# A nanobody against a bacterial DUF1413 domain-containing protein

The starting design is a nanobody (VHH) that lies along a helix of its target, a bacterial DUF1413 domain-containing protein, and reaches onto the neighboring strands. All structures and binding effects described here are predicted by computation, and none has been measured.

Target sequence: MDKKIESLLNKAIDETKRLPSGTTFRLTRLFEPNYLDQHLNKDERKELEAAYFIAYKNGTIKDIEFKKGYMNNRSEYIKL

Starting design: EVQLVESGGGLVQAGGSLRLSCVASGIIVGDEILAWYRQPPGNERDWVATIFGSLTDAADSVKGRFTVSRDNAKNTLYLQMNSLEPEDTATYYCWDLWHDIWGQGTLVTVSS

Folding the sequences together gives this model.
């Protein structure tokens, strides 16, 4: 995994812990406004989405549930 | 229209191997988050493995025995299943996360 994506994944994992229960969110919620659009190209954005989903499935990210995916390559979760 | 079609299921003795295929149309498998799930008889669908590009991971219960891979030229996702156990008996499905599309499933039966 790219070092840039790994760093962003770790930051996203930490921010997920701070979300209030019942929060429905996408990855952009876990960063400063527009940060991902300004610093990632389309392929990097997809890689971060995939890395986050994989971390959710393998148990690295706790207390969330996948809600649905969108054809604009974004995923939605809920904090439990 | 996005379609996923699984094949390669069948009856195998414990300790055996099978390779499942998922042929995709309407998407490029290298551009999607794709996963294998399985549904044991009378149970819910369980996550097996996910792939995106070179990123892969699998459920603890199948790690070291199952490997997910793809062939971009054939637009096909694979699940190589080794050291099969009766508990691996299930209908196996491939799934596209962003399109929320499932294949029809392929049945794997592992006998003692």
């Amino acid at each position: 995994m790219d070092k840039k994506i790994e760093s962003l994944l770790n930051k996203a994992i930490d921010e997920t812990k701070r979300l209030p229960s019942g929060t429905t969110f996408r990855l952009t919620r876990l960063f400063e406004p527009n940060y991902l659009d300004q610093h990632l190209n389309k392929d990097e954005r997809k890689e971060l989405e995939a890395a986050y989903f994989i971390a959710y499935k393998n148990g690295t990210i706790k207390d969330i549930e996948f809600k649905k995916g969108y054809m604009n390559n974004r995923s939605e979760y809920i904090k439990l | 229209e996005v379609q996923l079609v699984e094949s390669g299921g069948g009856l195998v003795q414990a300790g055996g191997s099978l390779r499942l295929s998922c042929v995709a149309s309407g998407i490029i498998v290298g551009d999607e988050i794709l996963a294998w799930y399985r549904q044991p008889p009378g149970n819910e669908r369980d996550w097996v493995a996910t792939i995106f590009g070179s990123l892969t991971d699998a459920a603890d219960s199948v790690k070291g025995r199952f490997t997910v891979s793809r062939d971009n030229a054939k637009n096909t996702l694979y699940l190589q299943m080794n050291s099969l156990e009766p508990e691996d008996t299930a209908t196996y499905y491939c799934w596209d996360l962003w399109h929320d599309i499932w294949g029809q499933g392929t049945l794997v039966t592992v006998s003692s």

Residues are numbered sequentially along each chain, without an antibody numbering scheme.

The binder's CDR2 loop covers much of the helix. Its T50 rests on target F53 and I54, its F52 on target K46, E47 and A50, and its L55 on target M1, E47 and A51. Binder D57 lies against target I54 and hydrogen-bonds to N58. From CDR1, I33 meets target A50, while framework residue W47 meets target K57 and N58.

In CDR3, W95 and L97 share the target's F53 and F66, a hydrophobic pair spanning helix and strand. Binder W98 contacts target K46, E49 and N73, and binder H99 touches target M71.

Every swap is in the binder. Each variant is made from, and compared with, the best design so far, called the parent sequence.

## The CDR3 tip and the helix-facing CDR2

What happens when W98F and H99L are made together?

Result: The calculation strongly disfavors the pair. The variant has no reliable placement on the target, so its contacts cannot be read. The swaps remove polar ring nitrogens from side chains that met target K46, E49, N73 and M71, but neither swap can be singled out as the cause.

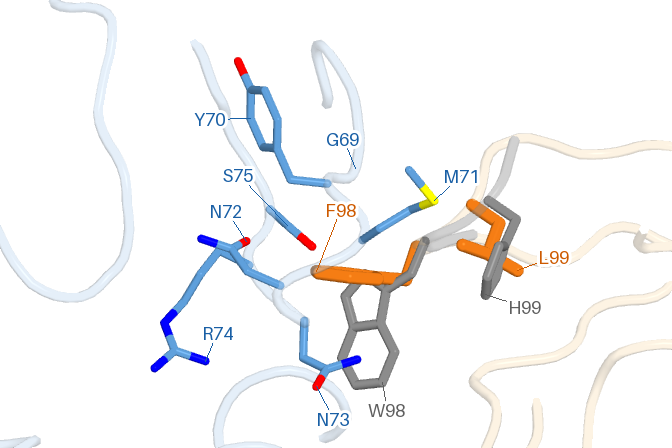
W98F and H99L are overlaid on the parent's pose near target Y70, M71 and N73, with old side chains gray, new ones orange and target residues blue. Throughout, dashed lines are the polar contacts of just the one model drawn; the text goes by what most predictions agree on, which may be fewer bonds.

How does D57G, which removes a CDR2 side chain, fare?

Result: This swap is favored and enters the parent sequence. Glycine gives up the hydrogen bond to target N58 and only grazes I54. Elsewhere, the backbone of binder D31 gains a hydrogen bond to target K46, binder I33 reaches target E49, and binder L55 reaches target A50. Removing a charged group from beside the hydrophobic I54 may let the binder settle better along the helix.

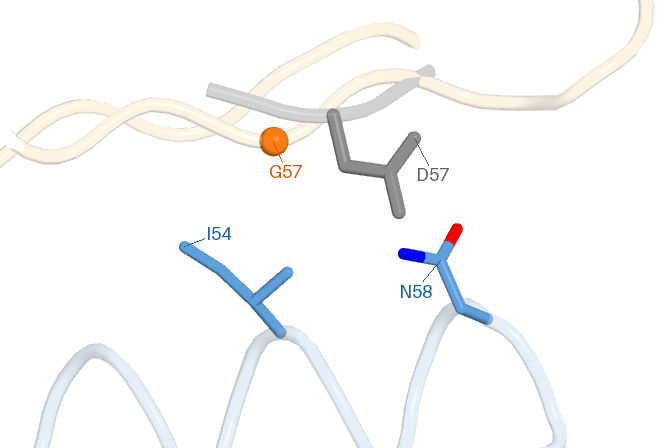
D57G is shown beside target I54 and N58.

What comes of combining G57I with L97F?

Result: The combination is heavily disfavored, and no dependable pose emerges. It adds bulk both beside target I54 and over target F53 and F66. This variant alone cannot say which addition is responsible.

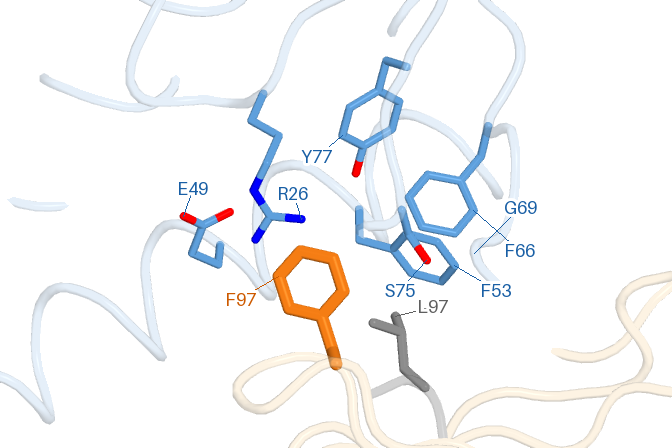
L97F is shown near target F53, F66 and S75.

What does L55M do at the edge of CDR2?

Result: The calculation is indifferent to it, and the parent keeps leucine. Methionine retains target M1, A50 and A51 and trades I54 for E47. Binder W98 gains a hydrogen bond to target S75, while binder W47 loses target N58. Either of these similarly sized hydrophobic side chains seems able to cover the patch.

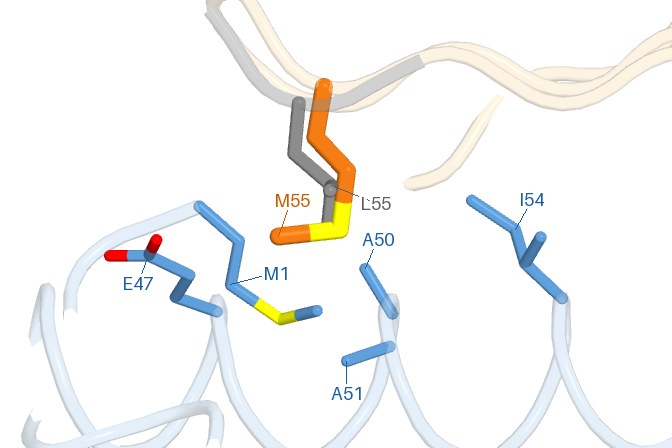
L55M is shown with target M1, E47, A50, A51 and I54.

How is the polar, uncharged side chain of G57Q received?

Result: It is strongly disfavored. Glutamine rests on target I54, which glycine only brushed, but binder W98 loses a contact with target Y70. These small changes do not explain so large a drop, though they show that added contact need not help.

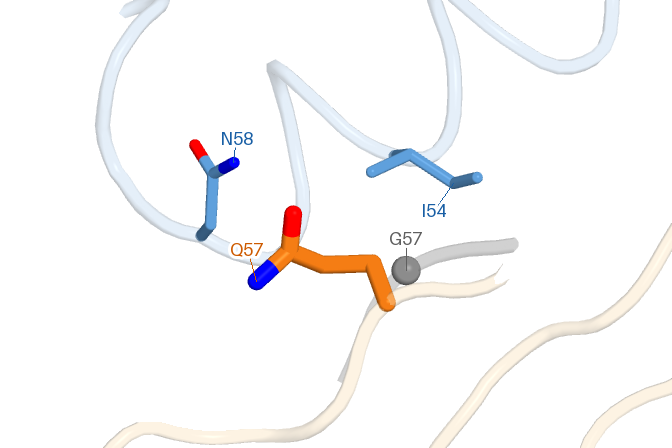
G57Q is shown beside target I54 and N58.

What about a positive charge there, with G57R?

Result: Arginine is also disfavored by a wide margin. The model cannot place the variant with confidence. A long, charged side chain may be hard to accommodate where glycine sat next to target I54.

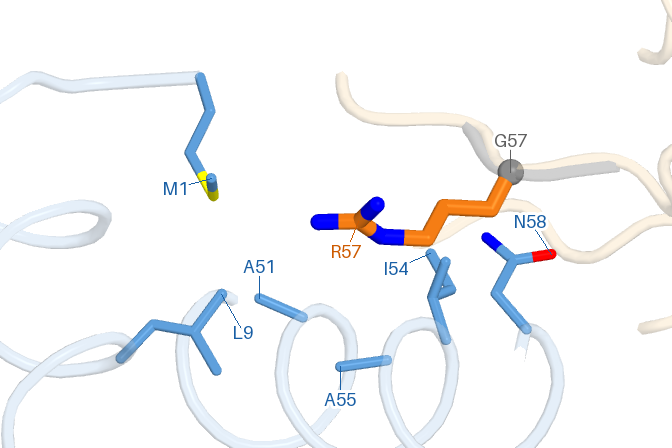
G57R is overlaid on the parent's pose near target A51, I54 and N58.

And an aromatic ring, with G57Y?

Result: The calculation weighs heavily against tyrosine, again leaving the pose uncertain. Acidic, neutral, basic and aromatic side chains have now all fared worse than glycine. That suggests a need for little bulk, or for glycine's backbone freedom, at this position.

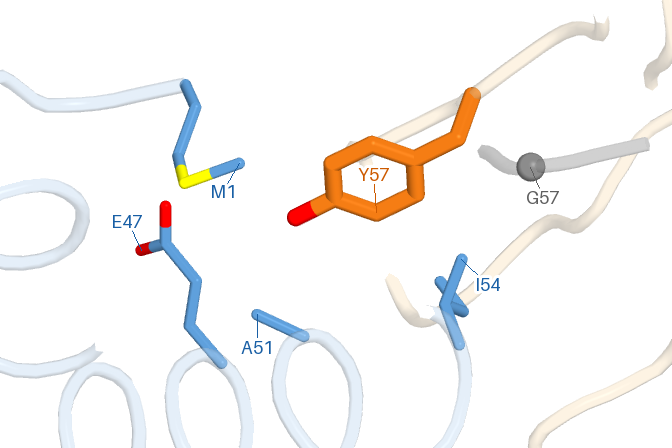
G57Y is shown near target M1, E47, A51 and I54.

## The patch around target F53 and F66

What does L97F do on its own?

Result: The calculation favors it, and it joins D57G in the parent sequence. Phenylalanine keeps leucine's contacts with target F53 and F66 and extends to G69, N73, R74 and S75. Binder Y37 gains target K57 and binder W47 gains target I54, while binder W98 loses target E49 and binder H99 loses target M71.

A broad, flat ring probably covers this aromatic patch and the adjoining strands more fully than leucine does. The result also points to G57I as the liability in the earlier pairing.

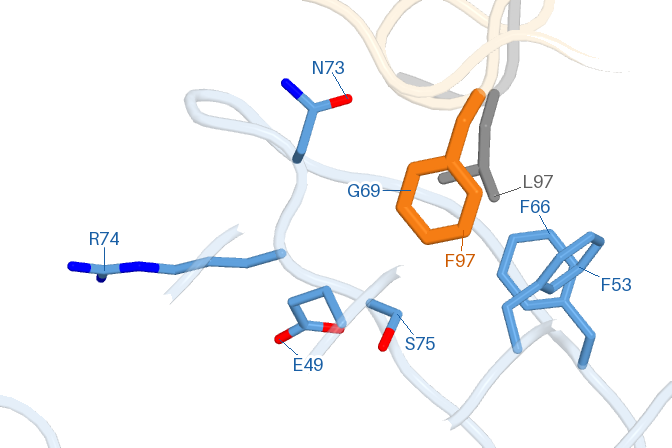
L97F is shown among target F53, F66, G69, N73, R74 and S75.

How does a small polar residue compare, with F97S?

Result: Serine is sharply disfavored. Of the ring's contacts, only a faint touch on target N73 survives. Binder W47 also loses target I54, and binder W98 loses target N73. The likely cost is leaving target F53 and F66 without the hydrophobic cover that leucine and phenylalanine both supplied.

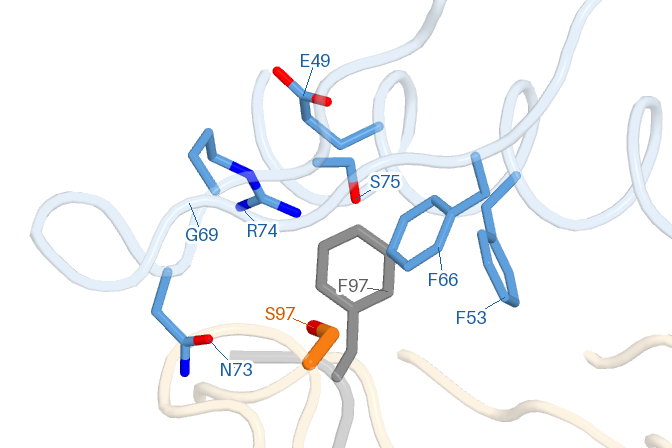
F97S is shown near target F53, F66 and N73.

What follows from L55D together with F97Y?

Result: These swaps are strongly disfavored as a pair, and the variant finds no trustworthy pose. Aspartate puts a charge where leucine covered target M1, A50, A51 and I54, and tyrosine brings a hydroxyl to the patch around target F53 and F66. Either could be costly, and their effects are not separated.

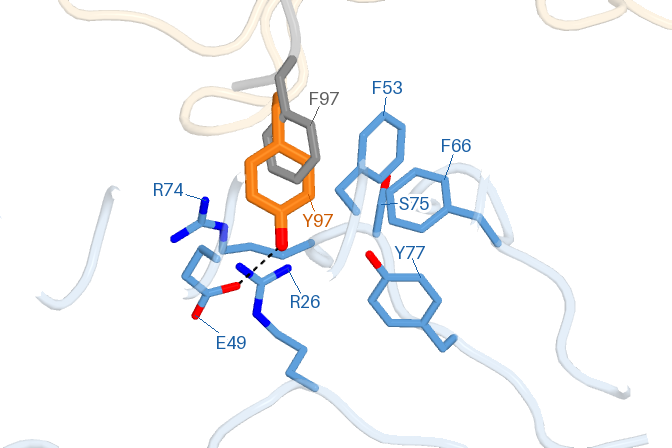
F97Y is shown near target E49, F53, F66 and S75.

## CDR1 between the helix and target N73

What changes when I33L moves a side-chain branch?

Result: Leucine is disfavored. In the parent, isoleucine contacts target E49, A50 and N73, and its backbone hydrogen-bonds to N73. Leucine keeps only A50. Binder H99 regains target M71, but binder Y37 loses target K57 and binder W47 loses target I54. Since the two residues are the same size, isoleucine's branch near the backbone probably gives the better fit.

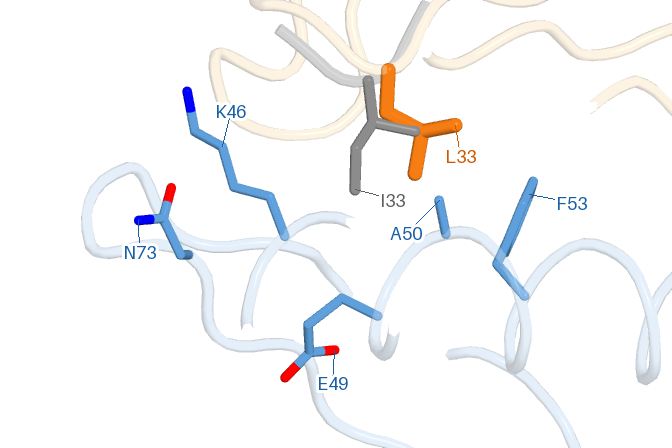
I33L is shown with target E49, A50 and N73.

In neighboring CDR2, how do T56M and G57W fare together?

Result: The calculation comes out far against them, with no convincing placement. Both original residues only skim target I54, and both replacements are much larger. The outcome fits the earlier swaps of binder G57, but says nothing certain about T56M alone.

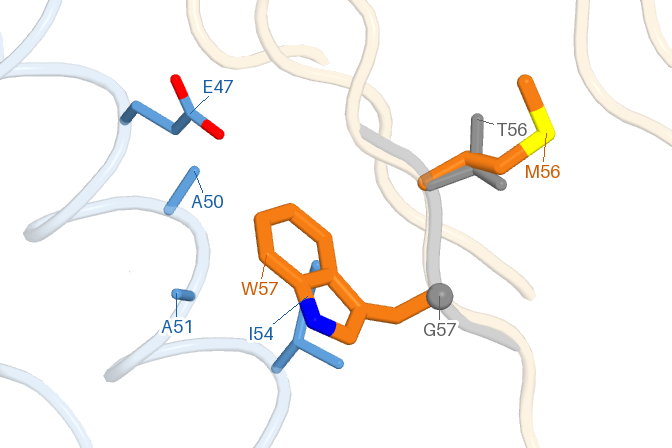
T56M and G57W are overlaid on the parent's pose near target A50, A51 and I54.

What is the effect of an acidic residue in CDR1, with I33E?

Result: Glutamate is strongly disfavored, and the pose becomes unreliable. It replaces a hydrophobic side chain that lay against target A50 and the acidic E49. Lost packing and charge repulsion could explain why the penalty exceeds leucine's.

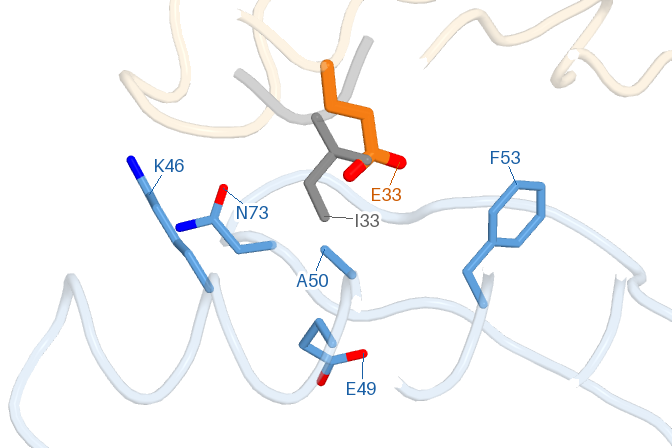
I33E is shown near target K46, E49, A50 and N73.

What does the charge reversal E32R do next door?

Result: The reversal is disfavored. Glutamate makes only glancing contact with target N73, and arginine makes no consistent contact with the target. So small a difference leaves the outcome unexplained, although an effect on loop shape or local charge is possible.

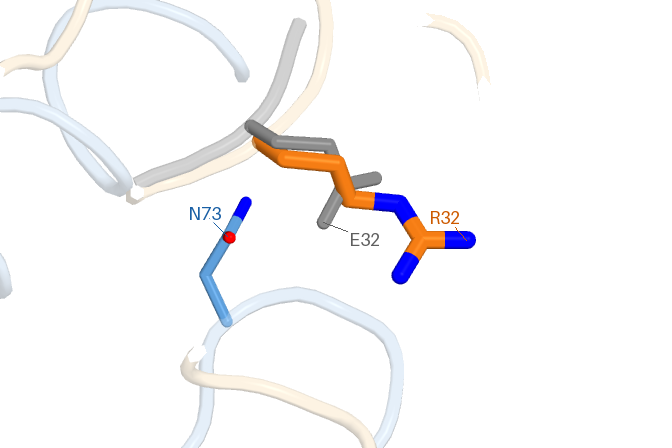
E32R is shown beside target N73.

## The CDR2 and CDR3 residues along the helix

What happens when F52Y accompanies W98F?

Result: This pair is favored by the calculation, and both swaps pass into the parent sequence. Tyrosine keeps phenylalanine's packing on target K46, E47 and A50 and turns a simple contact with target D43 into a hydrogen bond. Its hydroxyl is a natural partner for that carboxylate.

In the parent, binder W98 lies on target Y70, M71, N72 and N73 and hydrogen-bonds to the Y70 backbone. F98 gives up that bond and instead contacts target K46, E49, Y70, N73 and R74, spanning helix and strands. Binder H99 regains target M71, while binder Y37 loses target K57. Neither swap can take the credit alone, and W98F fared very differently alongside H99L in an earlier parent.

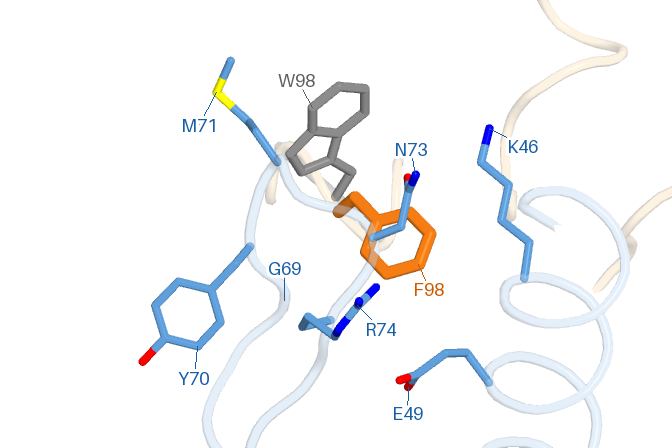
W98F is shown among target K46, E49, Y70, N73 and R74.

How do Y52W and L55P work out in combination?

Result: They are heavily disfavored, leaving no credible pose. Tryptophan removes the hydroxyl available to target D43 and adds bulk against the helix. Proline constrains the CDR2 backbone and shortens the side chain that covered target M1, A50, A51 and I54. Either change could be at fault.

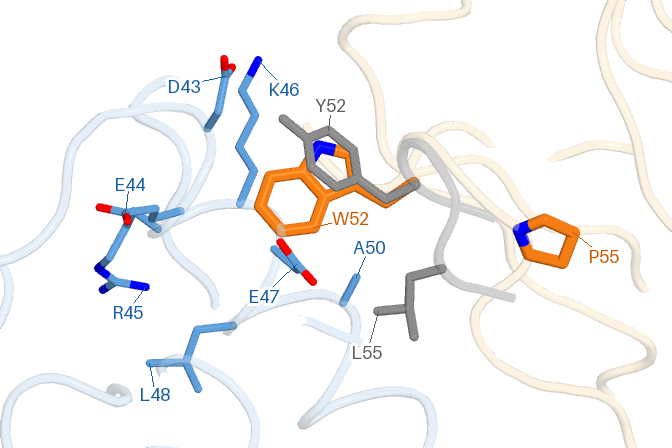
Y52W and L55P are overlaid on the parent's pose near target D43, K46, E47 and A50.

What does W95V, a smaller hydrophobic residue, do in CDR3?

Result: Valine is disfavored by a large margin. Tryptophan rests on target F53 and F66, whereas valine holds no lasting contact and is presumably too short to reach them. The rest of the interface shifts: binder I33 loses target E49, binder Y52 loses target A50, and target S75 passes from binder F97 to F98. Binder E32 gains a hydrogen bond to target N73, and binder I33 packs there too, but these gains do not compensate.

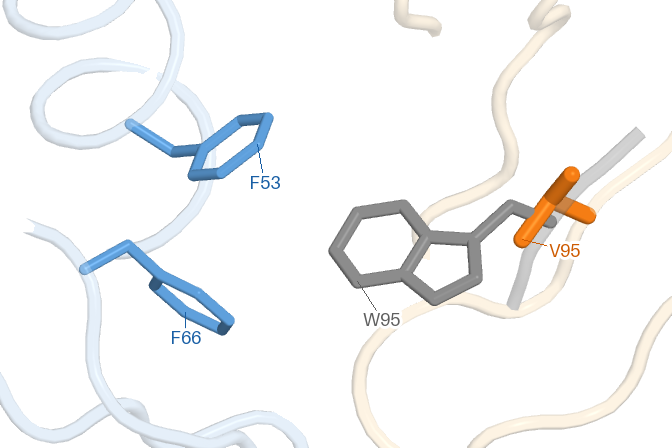
W95V is shown opposite target F53 and F66.

What is the effect of T50R in CDR2?

Result: The calculation strongly disfavors arginine and cannot settle on a pose. The compact threonine sits against target I54, on a hydrophobic stretch of helix that probably offers little room or compensation for a long, charged side chain.

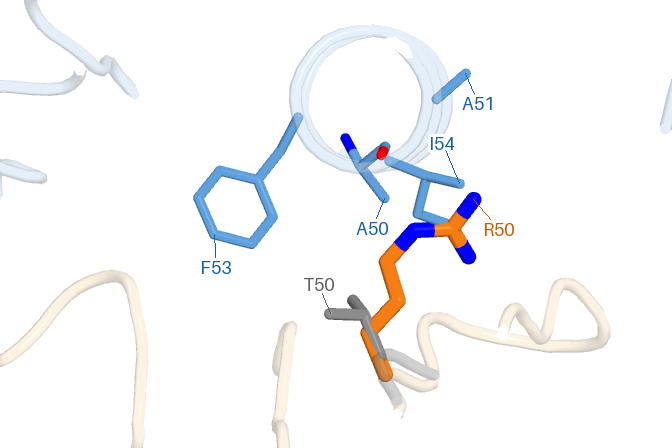
T50R is overlaid on the parent's pose near target A50, F53 and I54.

## What the target wants from a binder

The best design carries F52Y, D57G, L97F and W98F. The calculation favors it greatly over the starting design, and its interface is predicted with confidence.

Final design: EVQLVESGGGLVQAGGSLRLSCVASGIIVGDEILAWYRQPPGNERDWVATIYGSLTGAADSVKGRFTVSRDNAKNTLYLQMNSLEPEDTATYYCWDFFHDIWGQGTLVTVSS

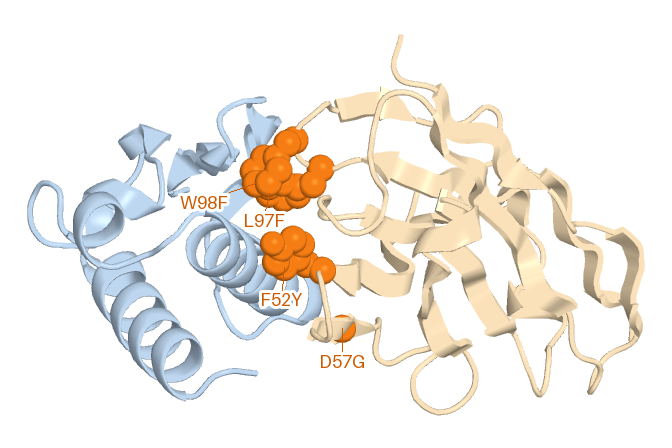
The final complex is shown with the target pale blue, the binder pale orange, and the swapped side chains F52Y, D57G, L97F and W98F as orange spheres.

The predictions favor large aromatic side chains over target F53 and F66: tryptophan at binder position 95 and phenylalanine at 97. Shrinking either carries a heavy predicted cost.

Along the helix, they favor isoleucine at binder 33 against target E49 and A50, and leucine or methionine at binder 55 over target M1, A50 and A51. Around target I54, where binder W47 also packs, the preferred residues are small: threonine at binder 50 and glycine at 57.

Toward the polar end of the site, binder Y52 and F98 are favored as a pair. Both rings lie against target K46, with Y52 hydrogen-bonding to target D43 and F98 reaching the strands. Binder D31, through its backbone bond to target K46, and binder H99, on target M71, complete the modelled interface.

The predictions argue against a side chain at binder 57, against arginine at 32 or 50, and against leucine or glutamate at 33. Overall, they favor aromatic cover on the target's aromatic patch, little bulk beside its I54, and no added charge against the hydrophobic face of its helix.